Client: The target is a DUF3558 domain-containing protein from Corynebacterium.

Target sequence: MGKKMLPVSLGLAAAVLAGCASDPVEPAAEVAEPEAPAFHFASGTLELGDFDPATLGDDLFDPCAEISAEEYAAAGMTGVEPEPVIAESSNGLALGCDSDPIDHGIDRSIVSSRTPAAGVSETAGYELSYPETEVPDAYLMKNPVVSPYLCAAQVDTTRGALGVSVSVSGIKKESIDACVLALDNLERLYKASGQEAAEEM

Starting antibody Fv: VH: QVQLVQSGAEVKKPGASVKVSCKAFGYTFTDHSMHWVRQAPGQGLEWVGWISPENGVTKYAQKFQGRVTMTRDTSISTAYMELSRLRSDDTAVYYCARRWLGLPGIGLGVWGQGTMVTVSS VL: DIQMTQSPSSVSASVGDRVTIACRASQDISSFLNWYQQRPGKAPQLLIYAASNLASGVPSRFSGSGSGTDFTLTINSLQPEDFATYYCQQYYDRPPTFGGGTKLEIK

Predicted starting complex, target first:
Amino acid sequence: MGKKMLPVSLGLAAAVLAGCASDPVEPAAEVAEPEAPAFHFASGTLELGDFDPATLGDDLFDPCAEISAEEYAAAGMTGVEPEPVIAESSNGLALGCDSDPIDHGIDRSIVSSRTPAAGVSETAGYELSYPETEVPDAYLMKNPVVSPYLCAAQVDTTRGALGVSVSVSGIKKESIDACVLALDNLERLYKASGQEAAEEM
Amino acid sequence: QVQLVQSGAEVKKPGASVKVSCKAFGYTFTDHSMHWVRQAPGQGLEWVGWISPENGVTKYAQKFQGRVTMTRDTSISTAYMELSRLRSDDTAVYYCARRWLGLPGIGLGVWGQGTMVTVSS
Amino acid sequence: DIQMTQSPSSVSASVGDRVTIACRASQDISSFLNWYQQRPGKAPQLLIYAASNLASGVPSRFSGSGSGTDFTLTINSLQPEDFATYYCQQYYDRPPTFGGGTKLEIK
């Protein structure tokens, strides 16, 4: 099983130091800062952070195309459709990739949205919370009036909000929490994108 | 086997700082966030914050924001919690803890033995 | 912050008894609730995560139930090692918060 080899980012500080001796603001780039949180996909690094719907344009991350089948499988996701389902929203088009269900009656889609967390919190009917999670600033969103059995776990990135949406149907509604599963799947995707999946035992 | 081993008990005066260490064994240190939880004598548990050892990102409970700093040294698989401007109500056992492996929706399944910090005049 | 209220604060019981401990959240936390056991002088240990799932190695006499605001930890057929303090903890919205604990004492 081959490890994902991420492009080694040469220290921008080294190039900056060589070129900019006369600029007093350059020394801050020498400090060993913690790496910004990101998904590290083979297609590129997707940094976590705020985005502005008005300036996102065509830069919306496409999880159906930009995450490989091998990367999804490392996160425990199979059958992810390479062609996105396109949805209209107030901020433009959003993307969804259906996958194989988690189990009978438990459906999953990987979603990419032009609506940041702040926009979700301003939308009537939506409830938003920030659970304790390994994915920094990830949030849960649900609309219980529409369905208490549908939940998404999302995180804002510089290329839109990336998330996992889970819908529970049938008898599973009595014992399965869509929000718990949505967050678990987002965490798995985050961890798999830049880390070994080795078991400690 | 997976284990977290903390530094020894500390006695401090009000206004001082304390730095508690937590050394990890038996797993890849950078794969799991490290949480800090404290327990005042005879009281319940209180979450202080966490650190991601991979990238150094931290989150602190608002109550401790501005007084707590969490760091790590990945070369020796060790996390640190430093609490400054100590007060008598900071007297507590401080635990490091890690999420349990392999299961979604995870609570803190691996705990250090605790470090008693006593703040008294 | 989400407040977690446990009841009762203490309970006396005998080996073999069935005990139920309640935990109430100040708002809907879905199923984002953990239960911990802390024996005297020891660090806490995870018992149950996501309201109802037993952590690895936890005996089947422990069970958890509930969602939303009301949660229950049940211990069937108490054993001597079960006399401890039990804490619930929400992680639905930051900061994560713990209940005040329920001390289970031998009668």

Consultant: All the structures and changes in binding discussed here are predictions, not measurements.

Client: Numbering each chain sequentially, what happens with VL Y92N/D93S?

Consultant: In CDR-L3, Y92 rests against target S129 and L140 and makes a backbone hydrogen bond to S129. VL D93 also touches that serine and hydrogen-bonds to the backbone of target Y130. The modelled interface deteriorates sharply. No reliable pose emerges, so lost packing and hydrogen bonding are only a plausible explanation. The starting design remains the template.

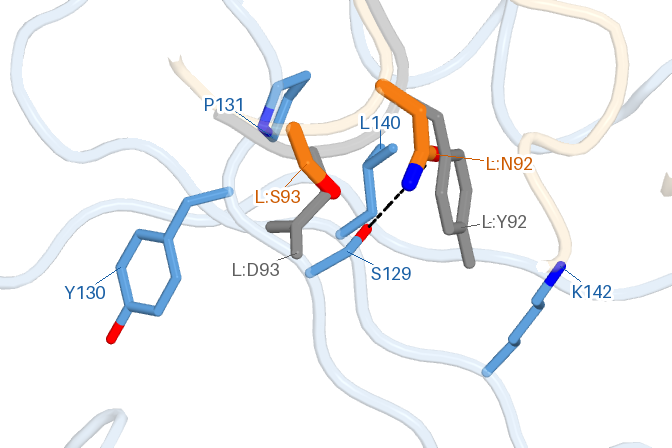
VL Y92N/D93S, with old side chains in gray, new ones in orange, and target S129, Y130, P131, L140 and K142 in blue. Dashes in these pictures mark polar contacts in a single prediction; some don't hold up in repeat predictions, and the text doesn't count them.

Client: What about VL S30P/Y92L?

Consultant: S30, in CDR-L1, only grazes target K142, D177 and C179, while VL Y92 lies against target S129 and L140. The pair is predicted to be very damaging, and the mutant cannot be placed with confidence. Proline may distort its loop, or leucine may be a poor substitute for the aromatic ring.

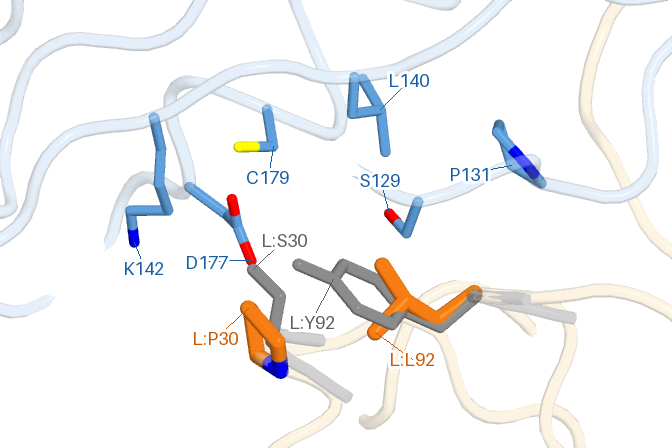
VL S30P/Y92L near target S129, L140, K142, D177 and C179.

Client: And VH P104E with VL D93S?

Consultant: P104, in CDR-H3, sits against target D184, and VL D93 contacts target S129 and Y130. The modelled interface deteriorates greatly, leaving no trustworthy pose. A glutamate beside the target's aspartate could be repelled, though the serine may contribute too.

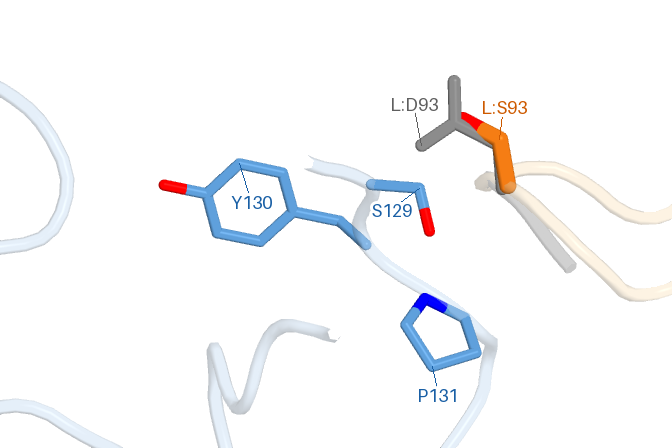
VL D93S beside target S129, Y130 and P131.

Client: How does VH D31E/W100R fare?

Consultant: D31, in CDR-H1, makes a backbone hydrogen bond to target K191, and W100, in CDR-H3, has no lasting target contact. This mutant is predicted to be advantageous and becomes the template. VH E31 keeps the bond and VH R100 finds no steady partner, so the contacts do not explain the gain. Arginine might suit the generally acidic target.

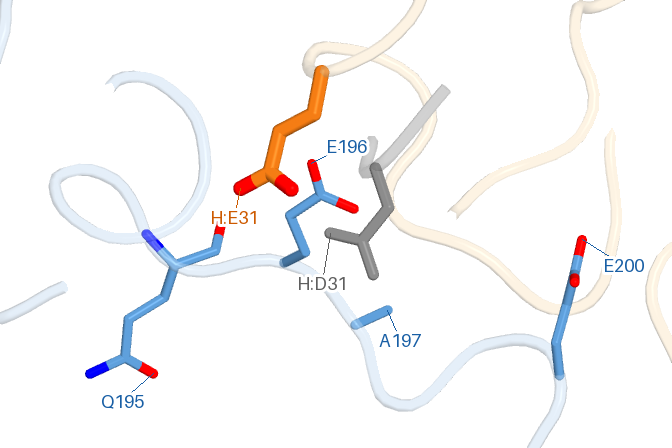
VH D31E with target Q195, E196, A197 and E200.

Client: What does VH R99T do on that template?

Consultant: R99, in CDR-H3, lies against target E134 and forms salt bridges with both E134 and E187. The modelled interface deteriorates. Threonine hydrogen-bonds to target E134, but the pose shifts: VH E31 loses its bond to target K191, and VL S30 switches from target D177 to K142. A short, neutral side chain probably cannot replace a charge that spans both glutamates.

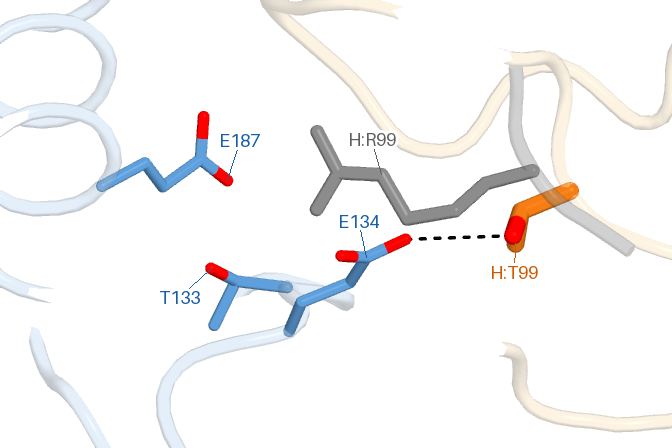
VH R99T beside target T133, E134 and E187.

Client: And VH R99Y?

Consultant: This replaces the same arginine between target E134 and E187. It is predicted to be severely damaging, and no dependable pose results. Taken with threonine, this suggests that neither a hydroxyl nor bulk makes up for the positive charge.

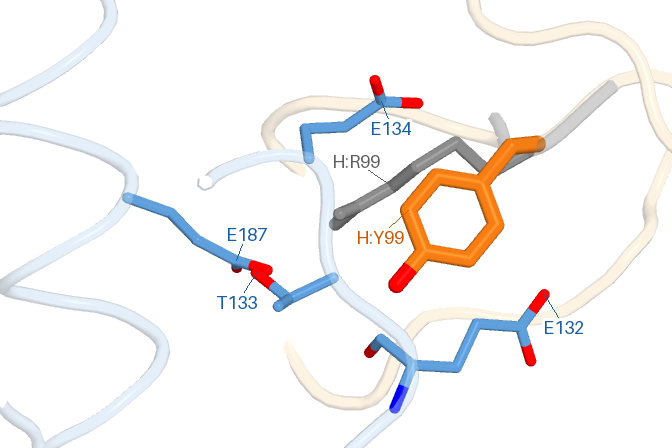
VH R99Y with target E132, T133, E134 and E187.

Client: What about VL D93F/R94L?

Consultant: Both template residues hydrogen-bond to the backbone of target Y130. VL R94 also leans on that tyrosine and forms a salt bridge with target D137. The modelled interface deteriorates markedly. VL F93 touches target S129 but loses the hydrogen bond. VL L94 keeps its backbone bond and meets target P131 and E132, without the salt bridge. Elsewhere, VH H35 replaces VH W50 in bonding to target E132, and VL D28 loses its salt bridge to target K142. Hydrophobic contact seems a poor exchange for these polar interactions.

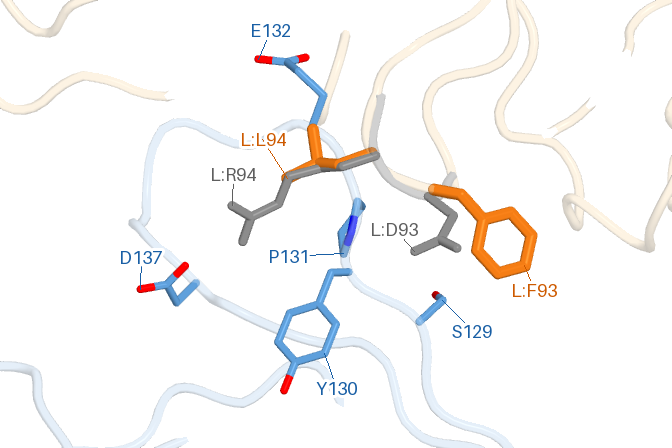
VL D93F/R94L with target S129, Y130, P131, E132 and D137.

Client: How about VL S31Y/R94K?

Consultant: S31, in CDR-L1, hydrogen-bonds to target D177 through both backbone and side chain, while VL R94 engages target Y130 and D137. The combination is predicted to be highly damaging, with no reliable placement. Tyrosine may crowd the serine's site, and lysine may miss arginine's geometry despite keeping its charge.

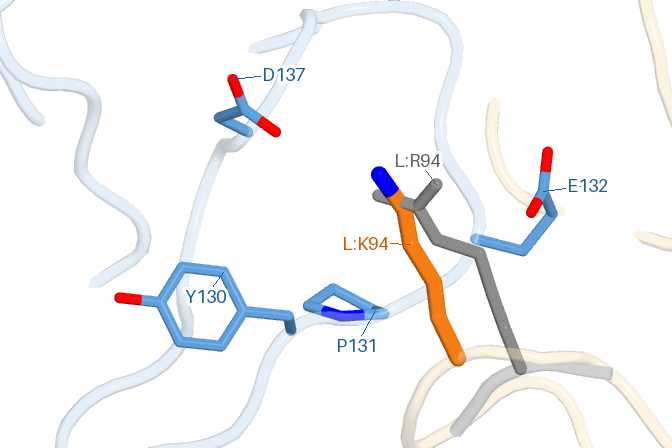
VL R94K near target Y130, P131, E132 and D137.

Client: What happens with VH H32N/S52D?

Consultant: H32, in CDR-H1, brushes target E134 and K191, and S52, in CDR-H2, has no stable contact. The modelled interface improves, and both mutations join the template. VH N32 only grazes target E134, VH D52 brings a like charge near that glutamate, and VH E31 loses its bond to target K191. These contacts do not account for the improvement.

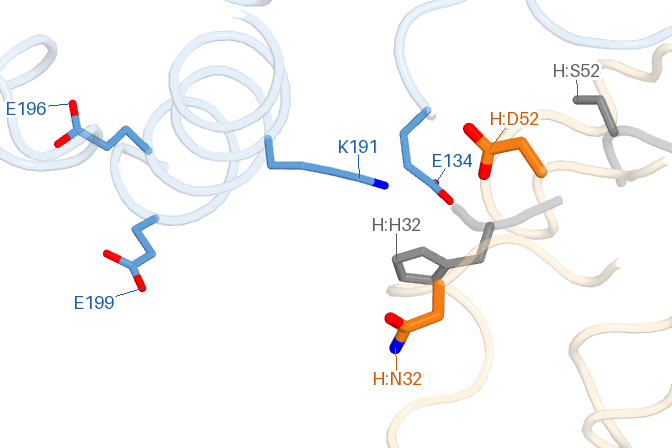
VH H32N/S52D with target E134, K191, E196 and E199.

Client: And VH G102D with VL D93S?

Consultant: G102, in CDR-H3, makes a backbone hydrogen bond to target R188. VL D93 touches target S129 and bonds to Y130. This pair is predicted to be damaging. VH D102 has no steady contact, and VL S93 merely skims target S129 to P131. VH P104 gains contact with target V180, and VH I106 replaces VH H35 against target E132. The lost hydrogen bonds may outweigh that new packing.

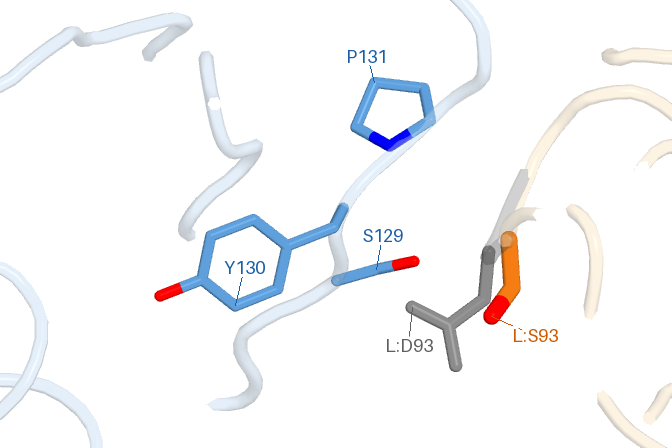
VL D93S alongside target S129, Y130 and P131.

Client: What about VH L101K with VL P96R?

Consultant: In this template, L101 of CDR-H3 lies against target E134 and K191, and P96 of CDR-L3 against target E132. The modelled interface deteriorates steeply. VH K101 finds no steady partner, while VL R96 touches target E132 and makes a backbone hydrogen bond to it, but no salt bridge. VH H35 loses target E132, and VH G102 loses target R188. Simply adding positive charge near acidic residues appears insufficient.

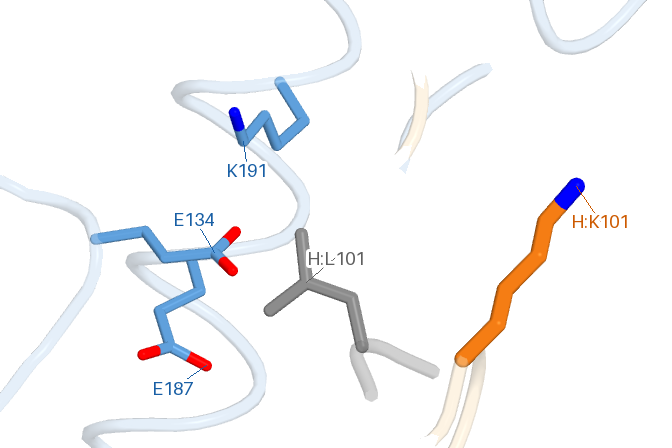
VH L101K near target E134, E187 and K191.

Client: How does VH N55S with VL D93G turn out?

Consultant: N55, in CDR-H2, rests on target E35 and pairs with it backbone to backbone. VL D93 holds target S129 and Y130. The mutant is predicted to be very damaging. Both new residues make only glancing contact, and the pose shifts. VH T71 reaches target V31 and VL F32 reaches target P131, but VH G102 loses target R188, and VL Y92 trades its backbone bond to target S129 for another hydrogen bond. The smaller residues may support their loops less well.

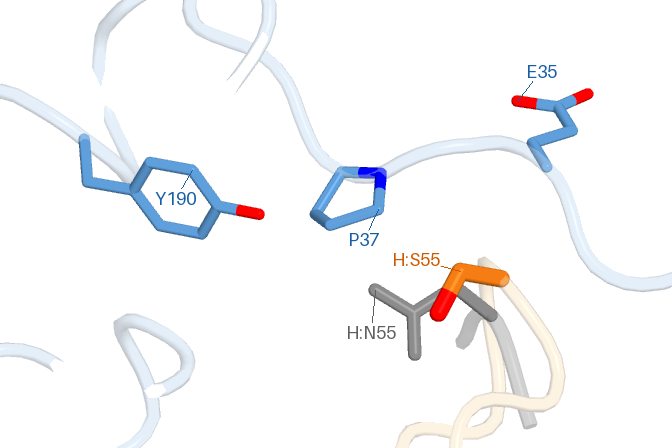
VH N55S with target E35, P37 and Y190.

Client: And VL A50D/Y92Q?

Consultant: A50, in CDR-L2, lightly touches target V180, and VL Y92 covers target S129 and L140. Here the modelled interface deteriorates. VL D50 remains peripheral, while VL Q92 hydrogen-bonds to target S129 but gives up L140. In the shifted pose, VH I106 replaces VH H35 against target E132, and VH G102 loses target R188. Lost aromatic packing would fit every replacement of VL Y92, although each comes with another mutation.

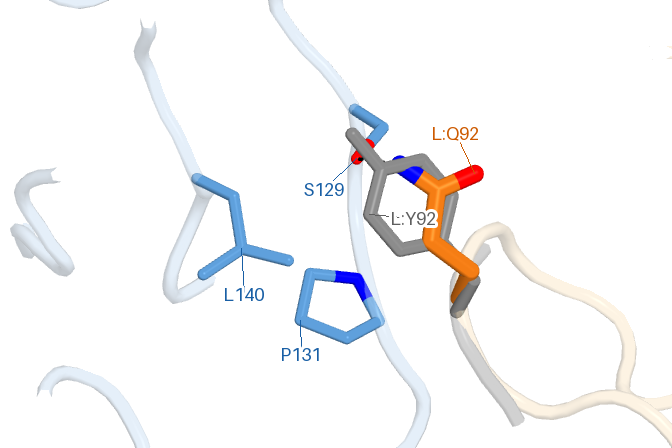
VL Y92Q near target S129, P131 and L140, with the old binder laid onto the new pose.

Client: What does VH L103S do?

Consultant: L103, in CDR-H3, scarcely reaches target D184. The mutation is predicted to be advantageous and is carried into the template. Serine makes no steady contact, and VH G102 loses its bond to target R188, so the contacts offer no explanation. A small polar residue may simply suit a position where leucine has little to pack against.

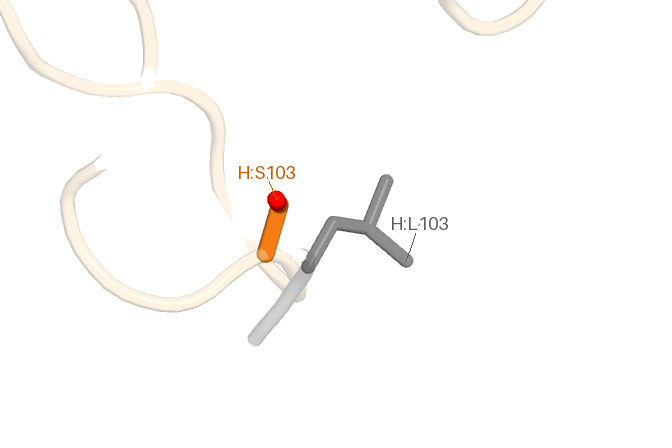
VH L103S, with no target residue close enough to be drawn.

Client: What about VH R99H with VL D28R?

Consultant: VH R99 bridges target E134 and E187, and D28, in CDR-L1, forms a salt bridge with target K142. The modelled interface deteriorates severely. VH H99 only brushes target E134, VL R28 has no stable contact, and VH N55 loses its packing against target E35. Histidine is shorter and mostly neutral, and arginine cannot form a salt bridge with lysine, so lost charge pairing is the likely cause.

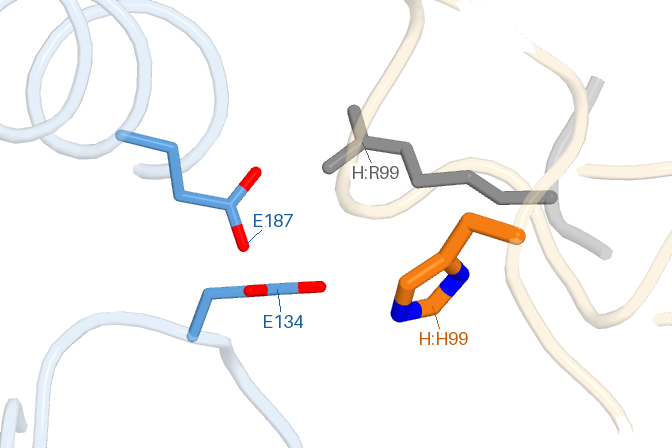
VH R99H beside target E134 and E187.

Client: Which design is best overall?

Consultant: It is the template carrying VH D31E/H32N/S52D/W100R/L103S, with VL unchanged. Its modelled interface improves greatly over the start, and its pose is predicted with confidence.

Its sequence: VH: QVQLVQSGAEVKKPGASVKVSCKAFGYTFTENSMHWVRQAPGQGLEWVGWIDPENGVTKYAQKFQGRVTMTRDTSISTAYMELSRLRSDDTAVYYCARRRLGSPGIGLGVWGQGTMVTVSS VL: DIQMTQSPSSVSASVGDRVTIACRASQDISSFLNWYQQRPGKAPQLLIYAASNLASGVPSRFSGSGSGTDFTLTINSLQPEDFATYYCQQYYDRPPTFGGGTKLEIK

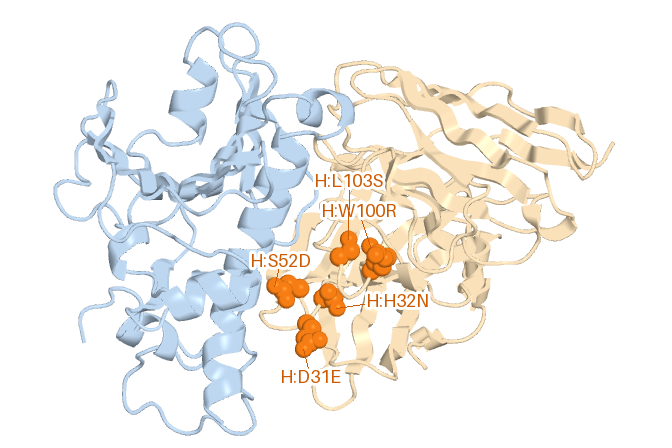
The final complex, with the target in pale blue, the binder in pale orange and side chains that differ from the start as orange spheres.

Client: So what does this target want from a binder?

Consultant: The predictions favor precisely placed charges. The clearest case is arginine at VH 99, between target E134 and E187. The best design also pairs VH K59 and VL R94 with target D137, and VL D28 with target K142.

They also favor keeping CDR-L3 along target S129 to E132, with an aromatic at VL 92, a hydrogen-bonding aspartate at VL 93 and proline at VL 96, although that evidence comes from paired mutations. Nearby, the small VL S31 bonds to target D177, and aromatic VL F32 covers the hydrophobic patch of target L140, C179, V180 and L183. VH S33, W50 and N55 hydrogen-bond to target E134, E132 and E35 respectively, while VH P104 lies against target D184 and E187.

The predictions argue against breaking the salt bridges, swapping polar CDR-L3 residues for hydrophobic ones, or assuming that a nearby opposite charge will pair. They favor preserving this core and varying VH loop positions whose side chains make little target contact.